# Antibody mutations against an Imm33-like domain-containing protein

The target is a bacterial Imm33-like domain-containing protein: MNDMVSERQQRICDKFDLPAQAPEPMVALAIGSLAQSPIYGTRVALPENGTISWFIHCGEHDDALDFYQPLHAEHLHEMLPQVLDYLALPSGAKFILDREGYEDVWLEV

The starting antibody Fv, numbered sequentially along each chain: VH: QITLKESGPTLVKPTQTLTLTCTVSGFSLTRVGVHWIRQPPGKALEWLGVIHIFDRKVYNAAFMSRLTITKDNSKNQVVLTMNNMDPVDTATYYCARIKGKSLGFDYWGQGTLVTVSS VL: DIQMTQSPSSLSASVGDRVTITCKASQDVDTYLAWYQQKPGKAPKLLIYDASNRRTGVPDRFSGSGYGTDFTFTISSLQPEDIATYFCQQEFKSPITFGQGTKLEIK

In silico complex, binder last:
Amino acid sequence: MNDMVSERQQRICDKFDLPAQAPEPMVALAIGSLAQSPIYGTRVALPENGTISWFIHCGEHDDALDFYQPLHAEHLHEMLPQVLDYLALPSGAKFILDREGYEDVWLEV
Amino acid sequence: QITLKESGPTLVKPTQTLTLTCTVSGFSLTRVGVHWIRQPPGKALEWLGVIHIFDRKVYNAAFMSRLTITKDNSKNQVVLTMNNMDPVDTATYYCARIKGKSLGFDYWGQGTLVTVSS
Amino acid sequence: DIQMTQSPSSLSASVGDRVTITCKASQDVDTYLAWYQQKPGKAPKLLIYDASNRRTGVPDRFSGSGYGTDFTFTISSLQPEDIATYFCQQEFKSPITFGQGTKLEIK
Repeated sequence: MNDMVSERQQRICDKFDLPAQAPEPMVALAIGSLAQSPIYGTRVALPENGTISWFIHCGEHDDALDFYQPLHAEHLHEMLPQVLDYLALPSGAKFILDREGYEDVWLEV
Repeated sequence: QITLKESGPTLVKPTQTLTLTCTVSGFSLTRVGVHWIRQPPGKALEWLGVIHIFDRKVYNAAFMSRLTITKDNSKNQVVLTMNNMDPVDTATYYCARIKGKSLGFDYWGQGTLVTVSS
Repeated sequence: DIQMTQSPSSLSASVGDRVTITCKASQDVDTYLAWYQQKPGKAPKLLIYDASNRRTGVPDRFSGSGYGTDFTFTISSLQPEDIATYFCQQEFKSPITFGQGTKLEIK
């Protein structure tokens, strides 16, 4: 049991047989990409002194330094609600979603 | 006018390899995954596996040693290959799609009966 | 694997009867449960998805309910064209699994 993990987040972890890992309060979101599809997420291991493990973008990826912006995860309710239930997936998890129910989730080894 | 259609041989000898092709129309393989399901005569449906939009595959563990699913997005084709066929593999083989989570298999092919016998 | 068990395995009913079929999952499948109709020689036809949602074009005499492990499919007033085998299917965990079917006949 993890007190920082919502019931909906726990259900996604259960669906994929993955241990739940509470999300950090912040994510990295490519805000400029939000009009595109699909929605990609990758959870990396937190670096030493790091506070963000989730990197989320839509459509085409860009290597520009300002492609991702730090964002309080609570803003995702308005900006990208489709990802909320997936944020407790553990380090190494990846997802591909869209706004019509597409879902592919796996653990990168 | 979403359609899926299975094609391939209807008779296969034991130990041979089955290859079936699912040809789709009315939707893109770059946006929707395609599944293979079979139904032995008089028995429950059995899920074989799926190929997702970026070619990531998930196979039913019961079949994964003999099963390969591939696709060609430009030809609208998904191909099932099953090695070392046995008479117990006699079944109607379907391809079908799930558009998104919890939405079920909304479109199925008509199915093709594959008989495995000497 | 999640086993889906239907009850009854067959039944016979009269036109106009209320028909109820149950499906039990061996593990919690949330609402990730669908119901299909299959007529002889034909592919399954999706009737109900996400436990209770009727697919567009499906008559409203067909309904589904349930959550977790216990699910019910109902035909409120049986019609002659409803002769078929009915299956449940879970989509919560891989592999996707199906019930063994309930064969419905008209008296």

Nothing here is measured in an assay: all structures and effects on binding are a model's predictions.

## VH I53W

Problem: VH Ile53, in CDR-H2, rests against target Tyr102 and hydrogen-bonds to it through the backbone. Would tryptophan be a gain or a loss for binding?

Solution: A large predicted loss. The mutant cannot be placed reliably on the target, perhaps because the indole is too bulky here.

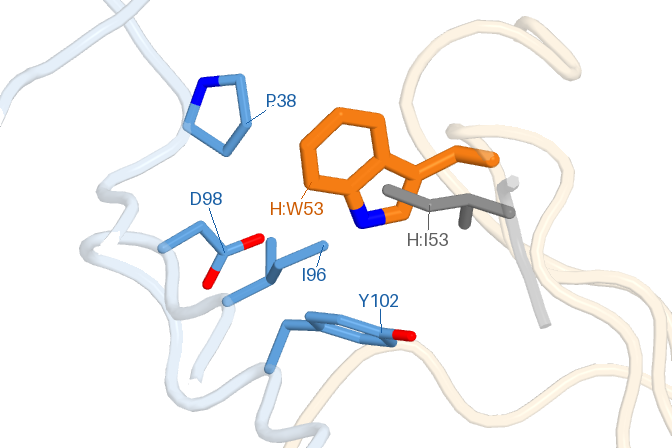
VH I53W, with the old side chain gray, the new one orange, and target Pro38, Ile96, Asp98 and Tyr102 blue. Here and below, any dashes link polar atoms that lie close in one sampled model; a bond that most other predictions lack is treated as absent in the text.

## VL F92W

Problem: VL Phe92, in CDR-L3, lies against Lys15 in a target helix. How does tryptophan affect the bound state?

Solution: It is predicted to be greatly stabilised, and this mutant becomes the parent sequence. VL Trp92 reaches both target Arg11 and Lys15, while VL Lys93 gains a hydrogen bond to the latter's backbone. The broader ring probably covers the hydrocarbon stems of both basic side chains.

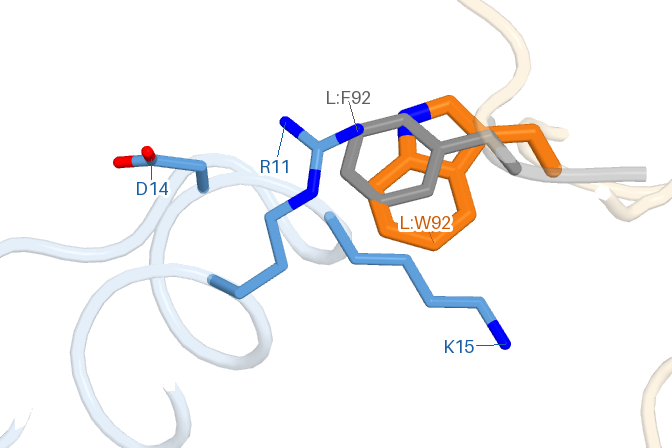
VL F92W with target Arg11, Asp14 and Lys15.

## VL E91Y

Problem: VL Glu91, in CDR-L3, only grazes target Lys15. Does tyrosine help or hurt binding?

Solution: It hurts predicted binding badly. The tyrosine finds no lasting contact, and VL Lys93 trades its hydrogen bond to the target Lys15 backbone for simple packing. The ring may unsettle the loop.

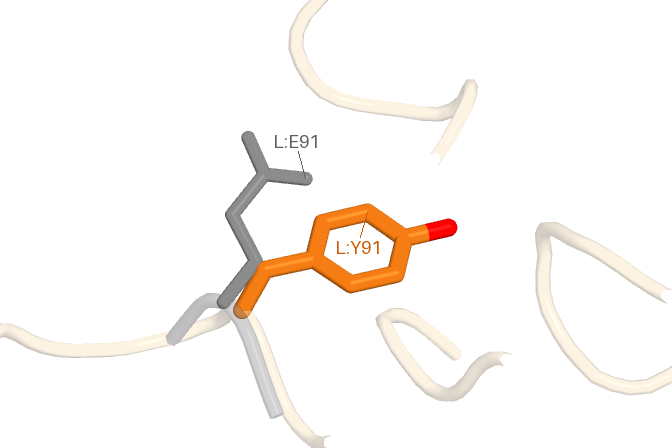
VL E91Y, with no target residue near enough to draw.

## VL Y32W

Problem: VL Tyr32, in CDR-L1, brushes target Lys15 in the parent sequence. Does the antibody attach better with tryptophan?

Solution: No, it is predicted to attach less well. The indole packs against target Lys15, which also gains a hydrogen bond from the VL Trp92 backbone. However, VH Lys101 loses its salt bridge to target Glu103, which may outweigh those gains.

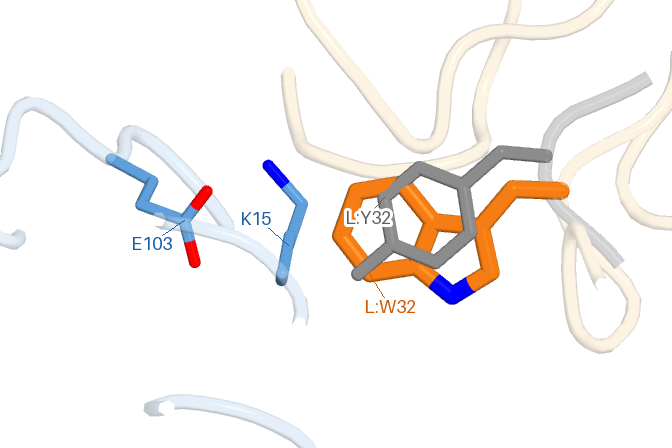
VL Y32W with target Lys15 and Glu103.

## VH K99D

Problem: VH Lys99, in CDR-H3, lightly contacts target Gly101 and Tyr102. Would aspartate be a gain or a loss?

Solution: A large computed loss, with no dependable bound arrangement. The reversed charge is plausibly repelled by this acidic stretch of the target, which includes Glu100 and Glu103.

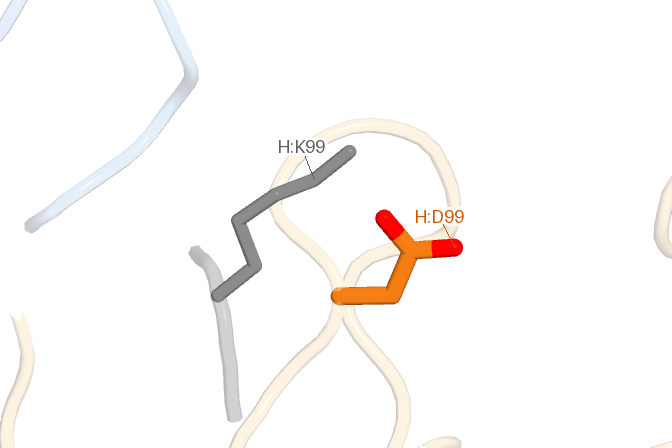
VH K99D laid onto the parent sequence's pose, with no target residue near enough to draw.

## VH R31P

Problem: VH Arg31, in CDR-H1, skims target Glu100 and Tyr102. What does proline do to the bound state?

Solution: The modelled bound state is strongly destabilised. Proline makes only faint contact with target Asp98 and Tyr102, and VL Lys93 loses its hydrogen bond to the target Lys15 backbone. Proline's rigidity may distort CDR-H1.

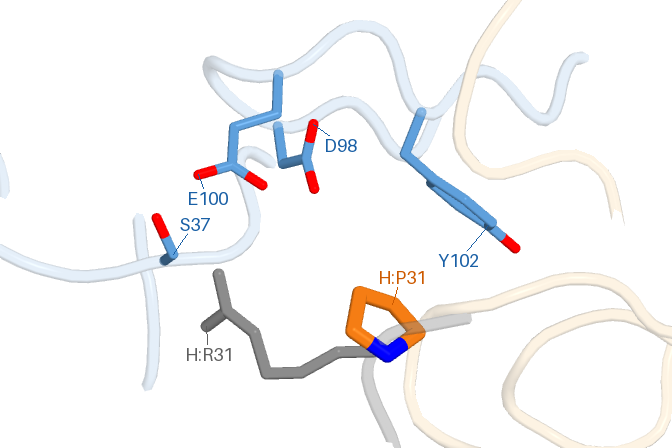
VH R31P with target Ser37, Asp98, Glu100 and Tyr102.

## VH R31K

Problem: The same VH Arg31, at the fringe of target Glu100 and Tyr102, becomes lysine. Does this help or hurt?

Solution: It helps predicted binding and joins the parent sequence. Lysine merely grazes target Tyr102, so the contacts do not explain the gain. Unlike proline, it keeps a positive charge and a flexible backbone.

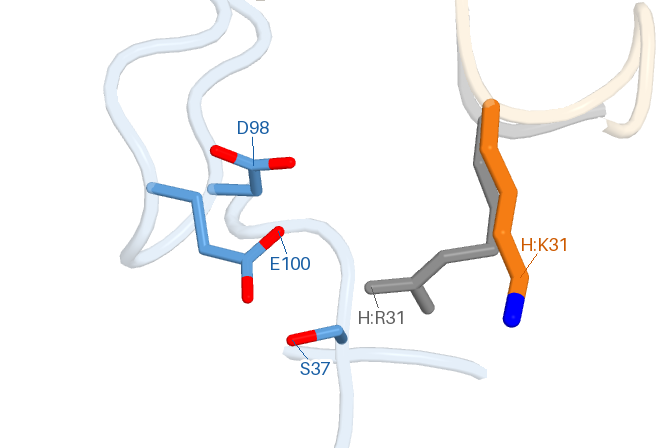
VH R31K with target Ser37, Asp98 and Glu100.

## VH I53Q

Problem: VH Ile53 holds target Tyr102 through packing and a backbone hydrogen bond. Does the antibody attach better with glutamine?

Solution: No, it is expected to attach far less well. The packing survives, but the hydrogen bond goes. VH His52 and Phe54 settle against target Tyr102, with His52 losing its own hydrogen bond there and its contact with target Asp104. The loop seems to need a compact, nonpolar residue here.

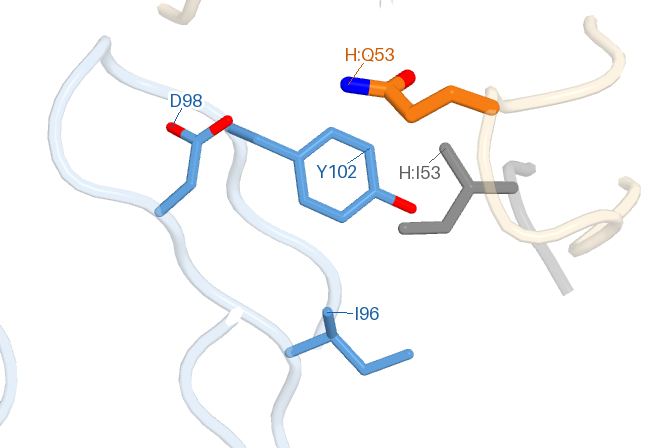
VH I53Q with target Ile96, Asp98 and Tyr102.

## VL K93Y

Problem: VL Lys93, in CDR-L3, hydrogen-bonds to the target backbone at Asp14 and Lys15 and forms a salt bridge with target Asp17. Is tyrosine a gain or a loss?

Solution: A large predicted loss. Only packing against target Lys15 takes their place, probably because a phenol cannot replace an ammonium group that serves both backbone carbonyls and a carboxylate.

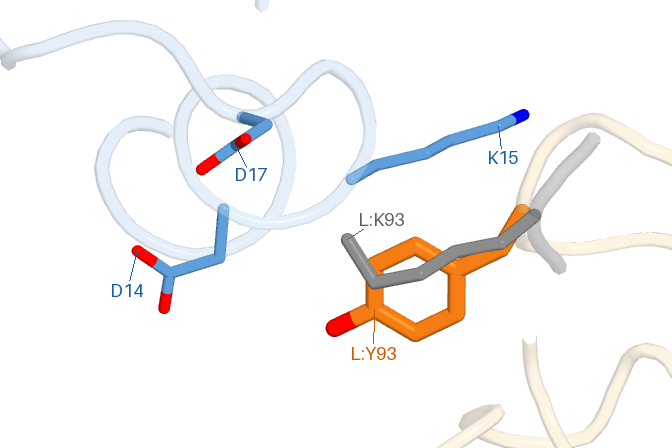
VL K93Y with target Asp14, Lys15 and Asp17.

## VL D30S

Problem: VL Asp30, in CDR-L1, sits against target Arg11 in a salt bridge. How does serine affect the bound state?

Solution: It is strongly destabilised in the model. Serine hardly reaches target Arg11, and the missing charge pair is the likely cause.

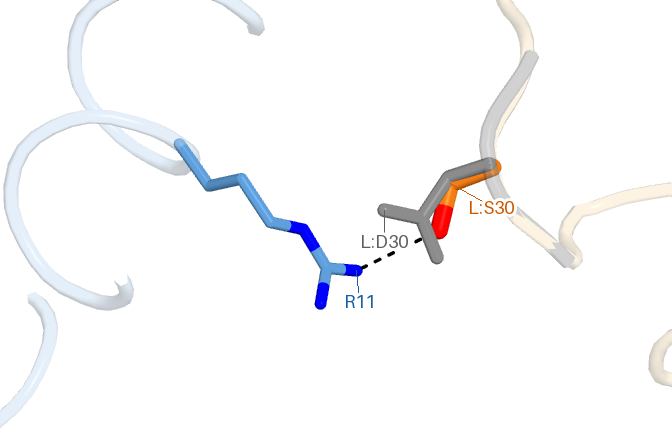
VL D30S with target Arg11.

## VH I53E

Problem: Glutamate replaces VH Ile53, the packing and hydrogen-bonding partner of target Tyr102. Does it help or hurt?

Solution: It hurts predicted binding severely. As with glutamine, the packing remains, the backbone hydrogen bond disappears and neighbouring contacts shift. VH Lys99 also loses a salt bridge to target Glu100. A polar residue again seems ill suited, and this one brings a negative charge close to target Asp98.

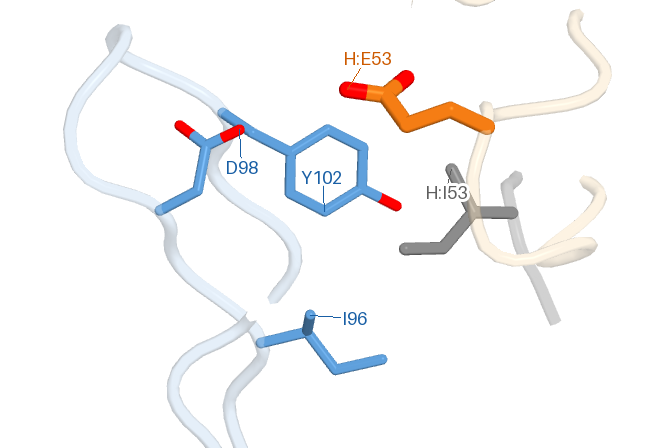
VH I53E with target Ile96, Asp98 and Tyr102.

## VL Y32D

Problem: VL Tyr32 makes marginal contact with target Lys15. Does the antibody attach better with aspartate?

Solution: No, it is predicted to attach far less well, despite a new salt bridge to target Lys15. The contacts leave this unexplained. Since tryptophan also falls short, tyrosine's particular shape may support the surrounding loops.

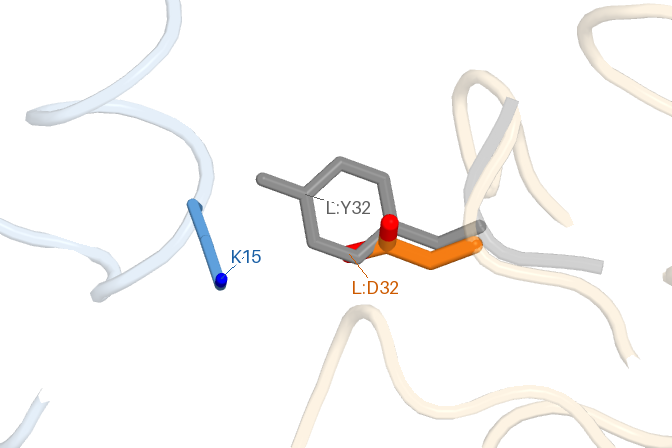
VL Y32D with target Lys15.

## VH F54I

Problem: VH Phe54, in CDR-H2, leans on target Tyr40 and Ile96. Would isoleucine be a gain or a loss?

Solution: A predicted gain, which enters the parent sequence. Isoleucine keeps target Ile96 and exchanges Tyr40 for Trp106, while VL Tyr67 gains a hydrogen bond to target Arg11. The smaller, branched side chain may fit these hydrophobic strand residues better.

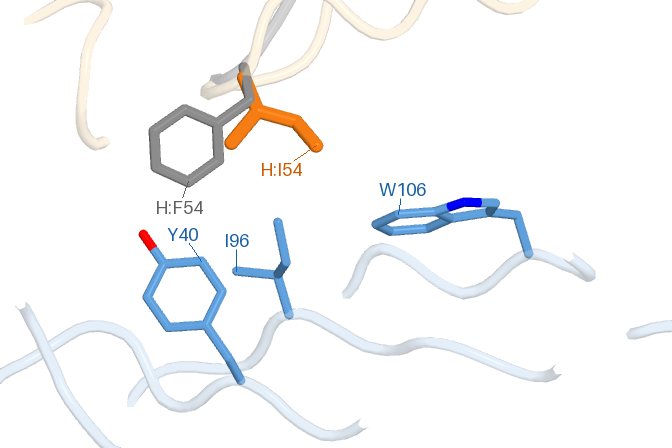
VH F54I with target Tyr40, Ile96 and Trp106.

## VL D28E

Problem: VL Asp28, in CDR-L1, forms a salt bridge with target Arg11. What does glutamate do to the bound state?

Solution: The modelled bound state is essentially unaltered, and the parent sequence keeps aspartate. Glutamate makes the same salt bridge, suggesting that either length of acid serves.

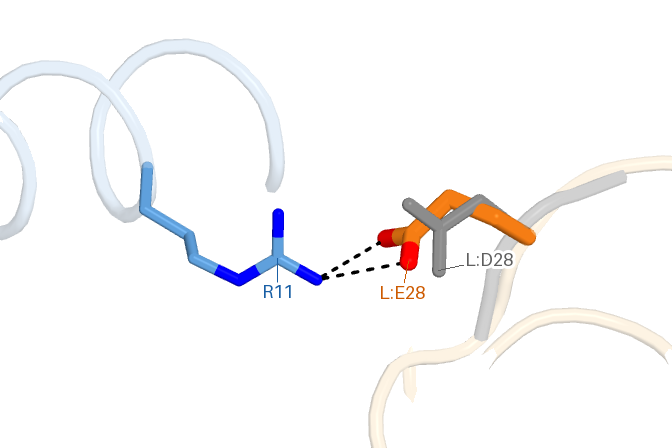
VL D28E with target Arg11.

## VL W92F

Problem: VL Trp92 spans target Arg11 and Lys15. Does returning to phenylalanine help or hurt?

Solution: It hurts predicted binding, so tryptophan stays. Phenylalanine covers only target Lys15, now joined by VL Tyr32, and VL Tyr67 loses its hydrogen bond to target Arg11. This again suggests that the larger ring's reach matters.

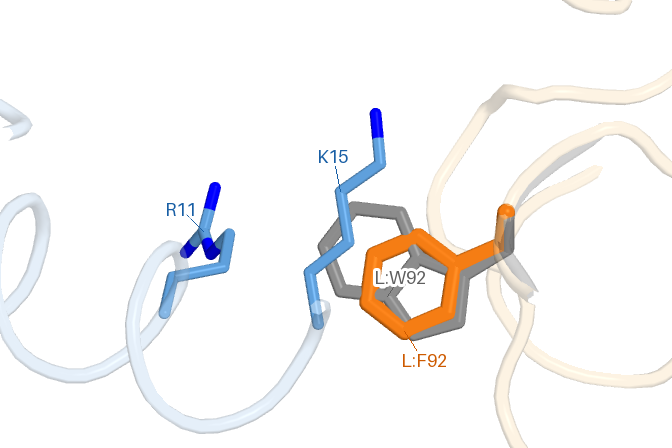
VL W92F with target Arg11 and Lys15.

## VH R31K, VH F54I and VL F92W together

The best design of the series carries these three mutations and is predicted to bind far better than the start, with a confidently modelled interface.

Its sequence: VH: QITLKESGPTLVKPTQTLTLTCTVSGFSLTKVGVHWIRQPPGKALEWLGVIHIIDRKVYNAAFMSRLTITKDNSKNQVVLTMNNMDPVDTATYYCARIKGKSLGFDYWGQGTLVTVSS VL: DIQMTQSPSSLSASVGDRVTITCKASQDVDTYLAWYQQKPGKAPKLLIYDASNRRTGVPDRFSGSGYGTDFTFTISSLQPEDIATYFCQQEWKSPITFGQGTKLEIK

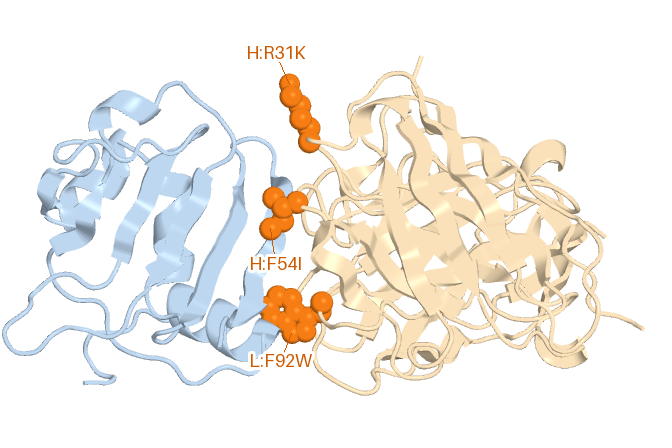
The whole complex, with the target pale blue, the antibody pale orange, and the side chains from VH R31K, VH F54I and VL F92W as orange spheres.

## What this target wants from a binder

The predictions favor a binder that engages two patches. At the target helix, Arg11 takes acidic partners at VL 28 and 30 and a hydrogen bond from framework VL Tyr67. A broad aromatic at VL 92 covers target Arg11 and Lys15, and VL Lys93 ties the target backbone to Asp17.

Along the target strands, the predictions favor compact hydrophobic residues: VH Ile53 against target Tyr102, and VH Ile54 against target Ile96 and Trp106. VH His52 adds a hydrogen bond to target Tyr102. Around them, basic VH Arg56, Lys99 and Lys101 pair with target Asp104, Glu100 and Glu103 respectively, and VH Lys101 also hydrogen-bonds to target Tyr86 and the Gly101 backbone.

The predictions argue against bulky or polar residues at VH 53, an acid at VH 99, and removing the charge at VL 30 or 93. Light contact does not make a position free to change: lysine is preferred at VH 31, where proline fares poorly, and VL Tyr32 and Glu91 outperform the replacements tried.